# Shaping a nanobody against a FAM124 domain-containing protein

The starting design was a 118-residue nanobody (VHH) that sat on its target, a FAM124 domain-containing protein from Amniota, mainly by laying CDR3 across a set of strands and their adjoining loops.

Target: MSVLLFLQENLGEERLFRVLDSLQHWPWQCYPTQNTQGRPCPYILANQEFYSLDSQMPIWGVRQVHCGTEILRVTLYCSFDNYEDAIRLYAMILQREATLQKSNFCFFVLYSTETFALQLSLKQLPLGTSVDPKEASVLQFKVQEIGQLVPLLPHPCVPISRTRWQTQDYDGNKILLQVQLNPGLGVRNEFPPQMDGSAPPSTEKDKKDQQLQQKFEHLSYGSGSSIHTLKVL

Starting nanobody: QVQLVESGGGLVRPGGSLRLSCAASGSTISGYDMGWYRQAPGKQRELVARIYVSGDTKYADSVKGRFTISRDNAKNAVYLQMNSLKPEDTAVYYCNARDEIDPDDDYWGQGTQVTVSS

Predicted structure:
Amino acid sequence: MSVLLFLQENLGEERLFRVLDSLQHWPWQCYPTQNTQGRPCPYILANQEFYSLDSQMPIWGVRQVHCGTEILRVTLYCSFDNYEDAIRLYAMILQREATLQKSNFCFFVLYSTETFALQLSLKQLPLGTSVDPKEASVLQFKVQEIGQLVPLLPHPCVPISRTRWQTQDYDGNKILLQVQLNPGLGVRNEFPPQMDGSAPPSTEKDKKDQQLQQKFEHLSYGSGSSIHTLKVL
Amino acid sequence: QVQLVESGGGLVRPGGSLRLSCAASGSTISGYDMGWYRQAPGKQRELVARIYVSGDTKYADSVKGRFTISRDNAKNAVYLQMNSLKPEDTAVYYCNARDEIDPDDDYWGQGTQVTVSS
């Protein structure tokens, strides 16, 4: 699993430098480009530096974009033979088609505004390369129901709570399925929006800036509890 | 797959001009941000000029007003016109193709030597 932040060049060099500076210092470690035998490490892109807190957590990177939306991209890796099956699986879970599909790479837009997008991407690994699933990192997906989905999954669903099941994809990546109790309205009678002490942003841009700052600050803390679980909307 | 081959480097006197060319093959460059980078001995590779898919351009401060990047999508080529050359412009010049959203689609040429010397 990797996480890639796509940050606009023209929205502020200070923000970009803060994110990079945080990733380049303890507790973050540069993810190696080569193993001890001089061969490229798995998941490495020739022109992209990655950083990690430890071997069981996602690797993180930053990429600059000229214009357009800023992106938070979570990438799941697929063995060579499982790529097309993984596309179908996540399209079924998400109830949508991939926004872009190439022979070895695709992504789904999970949430978007005019200035921000959250993506799930699938990347096919070279033939003979195995996925190394991250034990400390799990994606959670909201689904309308579980009963019709279970027979179509490659692995058994294990109940964790009344509304959550754990399963795996074809490559052993752990996933959580959260069933909506009221699919027509969502969860509207949640108690107390004030328990976490946050006020909603006044504008859509303010929401995006606060979300990006929160994720950036979580990277800076280094304990990693805030980056272990990413919720998919 | 994009393959990039630079040409047009050489020896030139201070104040002279050179035109670098970057021929692309294997795929069209129309979807890529194209750039020229340079690396002098013992220094880090640095951006010289970039031309985006939109047609917008960006230049290093040290070359503004002297260098011009252009692209010809029909010829699948990118150019760097270098005027008023200075000894500090001496470096190996690299062509780059960059996809903003797919990090796997970043490609480099092998480079062409530019030497500015009297």

Numbering runs sequentially along each chain, without an antibody scheme. All structures were predicted, and every change in binding was calculated from them rather than measured.

In CDR2, the binder's Y52 and D56 lay against target H66. CDR3, from R98 to D106, was strongly acidic and formed salt bridges with target R63, K102 and K123, while passing hydrophobic target residues such as L4, L45 and F105. Each trial was made on the best design so far, the parent, and compared with it.

## CDR2 and the base of CDR3

Trial 1, Y52W in CDR2, scored below the parent. The binder's tyrosine had packed on target H66 and hydrogen-bonded to target E9. Tryptophan kept the packing but lost the bond, and a few contacts elsewhere disappeared. A larger ring apparently could not make up for the missing hydroxyl.

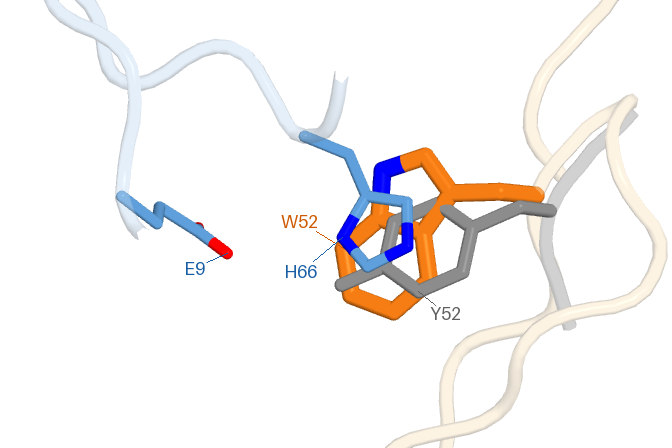
Y52W beside target E9 and H66, with the old side chain gray, the new one orange and target residues blue. Each close-up shows one of several predicted models, with close polar atoms joined by dashes; the text counts only contacts that most of the models share.

In trial 2, R98L at the base of CDR3 lowered predicted affinity. The arginine had sat close to the like charge of target R63, but it also packed on that residue and hydrogen-bonded to the backbone of target Q64. Leucine only grazed R63, and binder Y52, D99 and W108 lost hydrogen bonds. Those losses may have outweighed any relief from repulsion.

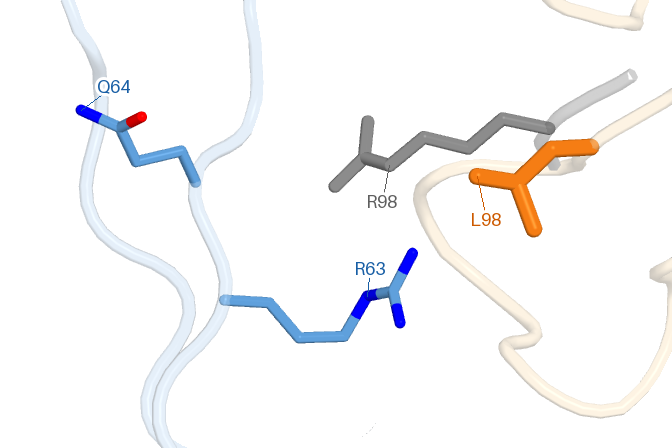
R98L with target R63 and Q64.

Trial 3 paired Y52V with D102S in CDR3 and was far inferior by the score. The substitutions removed the tyrosine's ring and hydroxyl along with an aspartate that had formed a salt bridge with target K102 and packed on target F105. No reliable pose emerged, and the blame cannot be divided between them.

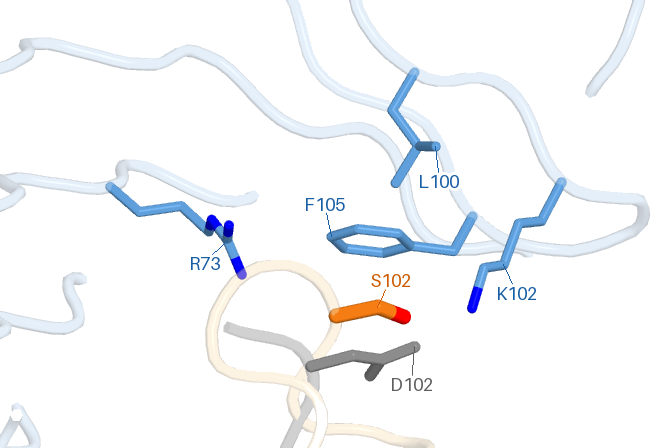
D102S with target R73, L100, K102 and F105.

The calculation strongly disfavored Y52E in trial 4. This variant also could not be placed with confidence. In the parent's pose, glutamate would take the ring away from target H66 and set a negative charge near target E9, a plausible clash.

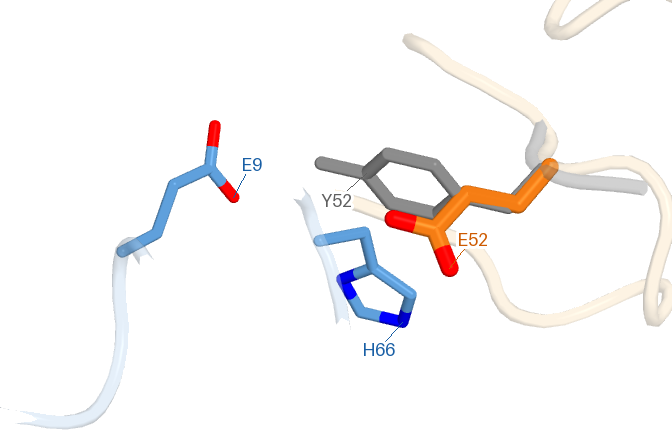
Y52E laid onto the parent's pose, near target E9 and H66.

## Along CDR3

Trial 5, D104Y, outperformed the parent in silico. The aspartate had packed on target L45 and formed a salt bridge with target K123. Tyrosine gave up the bridge but packed on target L45, F105 and K123 and hydrogen-bonded to target Y77. Covering this partly hydrophobic patch seems to have been worth more than the ion pair. D104Y was carried forward.

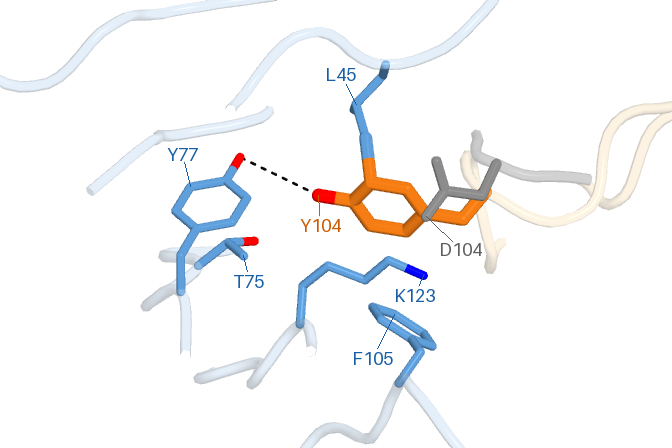
D104Y among target L45, Y77, F105 and K123.

With R98N in trial 6, predicted affinity decreased. Asparagine hardly reached target R63 and made no bond to target Q64. Binder D99 and D106 also lost their polar contacts with R63. Like leucine, this shorter side chain probably failed to support the contacts around it.

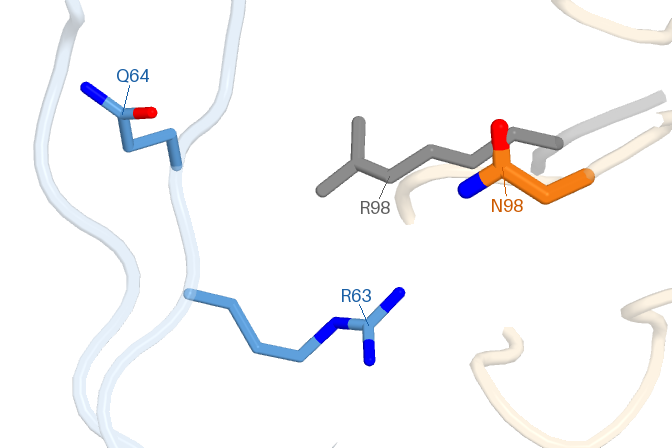
R98N near target R63 and Q64.

Trial 7 combined I101L with D106E and scored above the parent. Leucine kept the backbone hydrogen bond to target R73 and packed on target F6, where isoleucine had packed on target F107. Glutamate lost the aspartate's salt bridge to target R63 and merely brushed target N47. Binder R98 also lost its packing and hydrogen bond. This trial alone could not assign the credit, and both substitutions entered the parent.

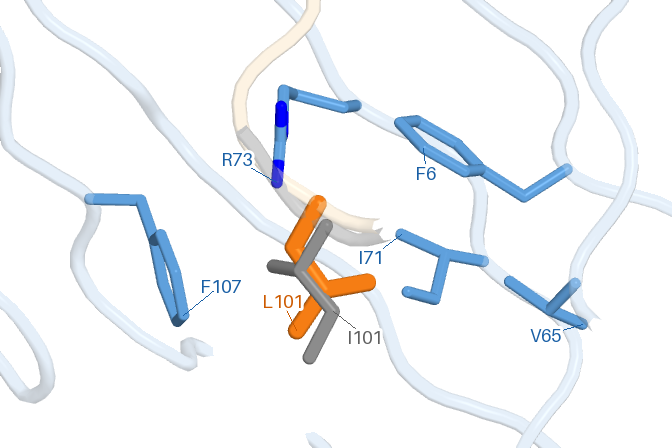
I101L with target F6, R73 and F107.

Trial 8, the reversion L101I, was inferior by the score. Packing shifted from target F6 back to F107, binder D99 and E100 lost backbone bonds to target R63, and binder Y104 lost its bond to target Y77. Because E106 stayed in place, this isolated an advantage for leucine, perhaps because branching farther from the backbone let the loop settle better.

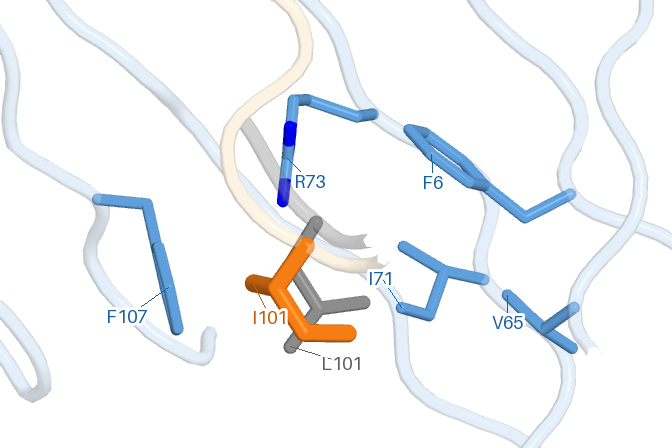
L101I with target F6, R73 and F107.

R98Y underperformed in silico in trial 9. In this parent, the arginine's only notable interaction was its closeness to the positive charge of target R63. Tyrosine packed on R63 and hydrogen-bonded to it, which looked like a gain. However, binder E100 lost its backbone bond to R63 and binder L101 left target F6, so the cost may have lain in the rest of the loop.

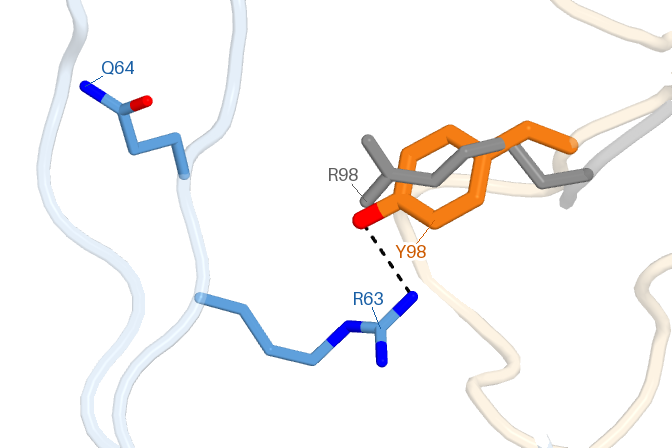
R98Y beside target R63 and Q64.

Predicted affinity increased with P103I in trial 10. Proline had packed only on target L4 in this parent, whereas isoleucine reached target L4, F6, A46 and R63. Binder D99 and E100 lost their backbone bonds to R63, and binder L101 moved from target F6 to F107. Fuller filling of a largely hydrophobic site probably paid for those changes, and P103I was kept.

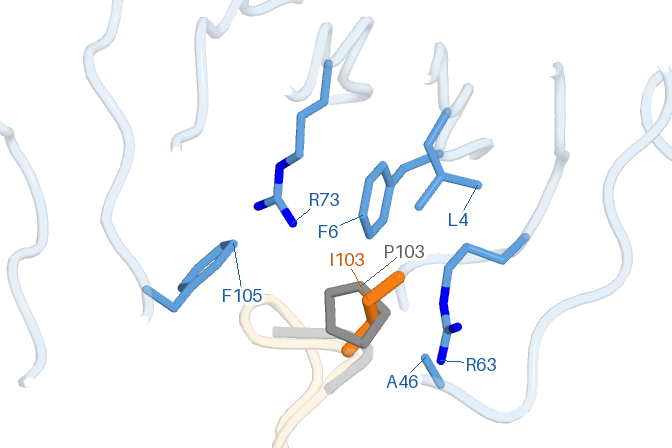
P103I among target L4, F6, A46 and R63.

Trial 11, L101A, scored far below the parent. Alanine retained the backbone bond to target R73 but lost the packing on target F107. Together with the isoleucine result, this suggests that the position needed both hydrophobic bulk and a suitable shape.

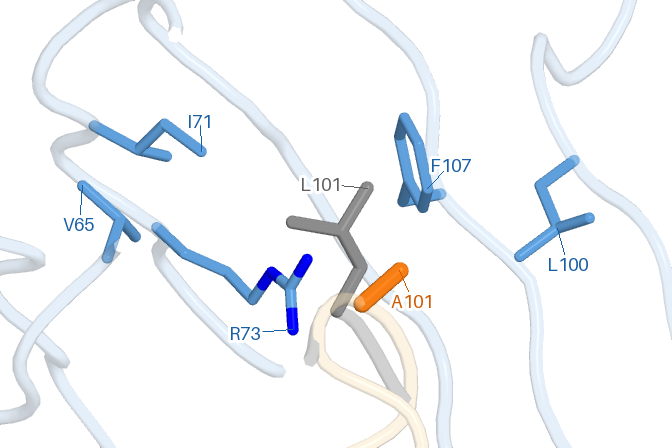
L101A near target R73 and F107.

## Across both loops

In trial 12, Y52N/D102G was heavily disfavored by the calculation. The model found no dependable pose. Asparagine lacked the tyrosine's ring for target H66, while glycine removed the salt bridge to target K102 and the packing on K102 and F105. Either loss could have been responsible.

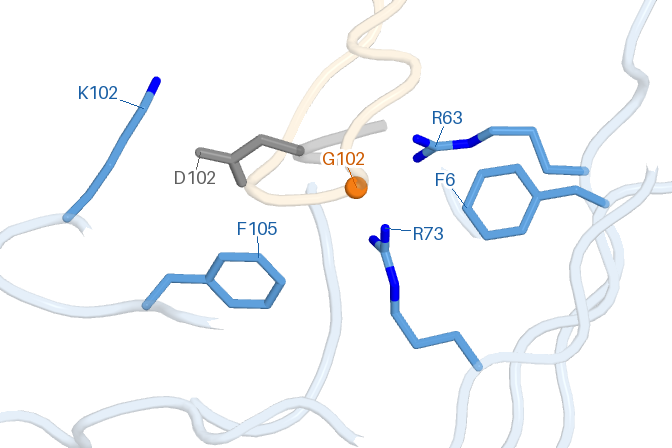
D102G with target R73, K102 and F105.

Predicted affinity fell sharply with Y52K in trial 13. Lysine packed on target H66 and C67 but lost the hydrogen bond to target E9 and formed no salt bridge in its place. Binder D56 also lost its hold on H66. Since tryptophan, glutamate and lysine all scored below tyrosine, its pairing of ring and hydroxyl appears to have mattered more than charge.

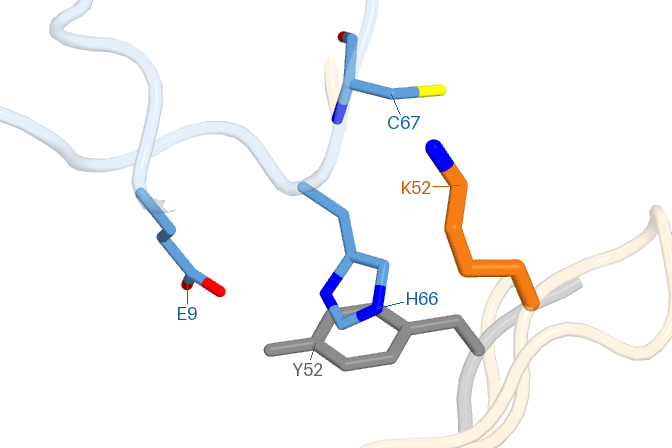
Y52K beside target E9, H66 and C67.

Trial 14, L101D/I103V, underperformed by a wide margin in silico. Its pose was uncertain. Aspartate put a charge where leucine had packed on target F107, and valine shortened the side chain that had reached target L4, F6, A46 and R63. Both could have weakened the hydrophobic contact, but their effects were not separated.

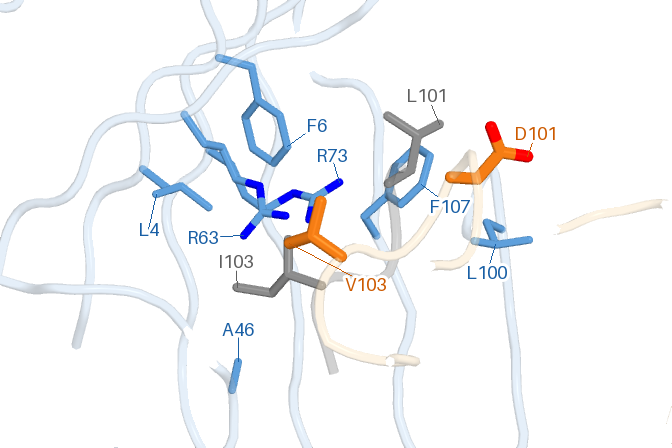
L101D/I103V laid onto the parent's pose, with target L4, F6, A46, R63 and F107.

S54D in CDR2 scored about level with the parent in trial 15. Serine had just skimmed target H66, and aspartate hydrogen-bonded to it. The bond may only have repaid the cost of drawing a charged group away from water. The parent kept its serine.

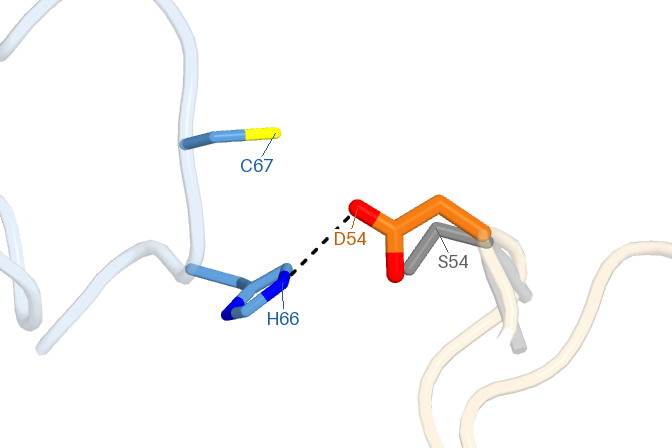
S54D near target H66 and C67.

Trial 16, D99L in CDR3, was greatly inferior by the score. By now the aspartate made only glancing contact with target K102, and leucine was similarly marginal against target R63 and K102. Binder L101 regained packing on target F6, while binder Y104 lost its bond to target Y77. These contacts do not explain so large a drop, though the negative charge may have helped near a basic surface.

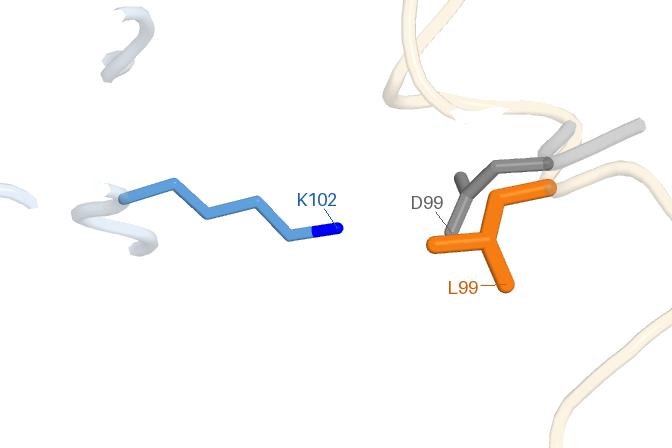
D99L near target K102.

In trial 17, E100I/D102R scored well below the parent, a large decrease. No trustworthy pose was obtained. The glutamate had packed on target V65 and hydrogen-bonded to the backbone of target H66. Isoleucine has no polar side chain to offer there, and arginine would face target K102 with a like charge. Neither substitution was tested alone.

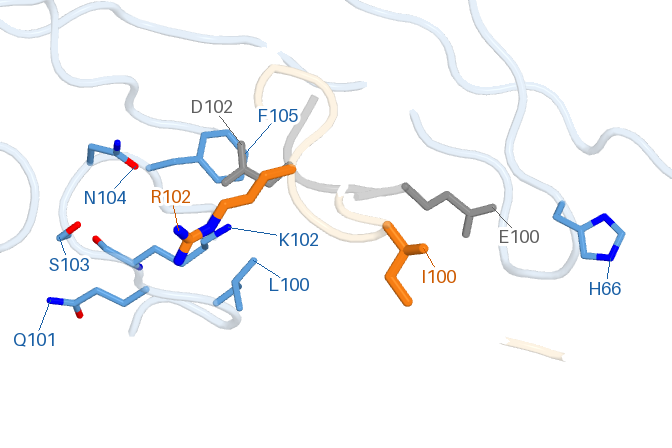
E100I/D102R laid onto the parent's pose, with target H66, K102 and F105.

## The whole interface

The best design was the one from trial 10, carrying I101L/P103I/D104Y/D106E. It scored far above the starting nanobody, and its interface was predicted with confidence.

Final nanobody: QVQLVESGGGLVRPGGSLRLSCAASGSTISGYDMGWYRQAPGKQRELVARIYVSGDTKYADSVKGRFTISRDNAKNAVYLQMNSLKPEDTAVYYCNARDELDIYDEYWGQGTQVTVSS

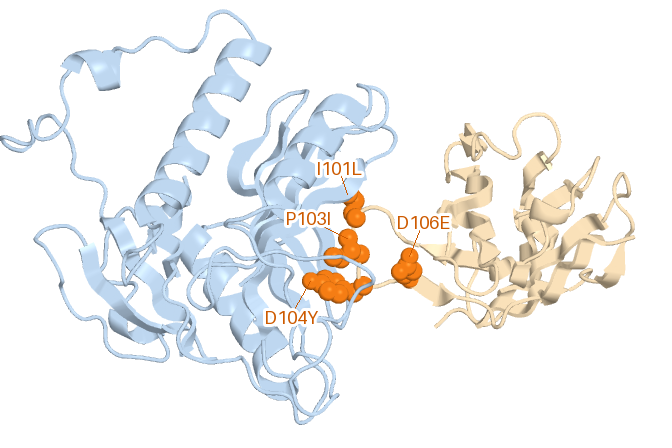
The final complex, with the target pale blue, the binder pale orange and side chains that differ from the start as orange spheres.

The predictions favor a CDR3 that covers the target's hydrophobic residues: leucine at binder position 101 against target F107, isoleucine at 103 against target L4, F6 and A46, and tyrosine at 104 across target L45 and F105, bonding to Y77. Acidic residues flank these in the model, with binder D102 and D105 pairing with target K102 and binder E100 reaching the backbone of target H66, although their individual worth was not established, nor was that of E106. In CDR2, the calculation favors Y52 linking target E9 and H66, alongside binder D56 on H66 and binder K58 paired with E9.

The predictions argue against trimming position 101 to alanine, placing a charge at 52 or putting leucine at 99. They also favor retaining R98 despite its like-charged neighbor, since every replacement tried scored lower and disturbed contacts elsewhere.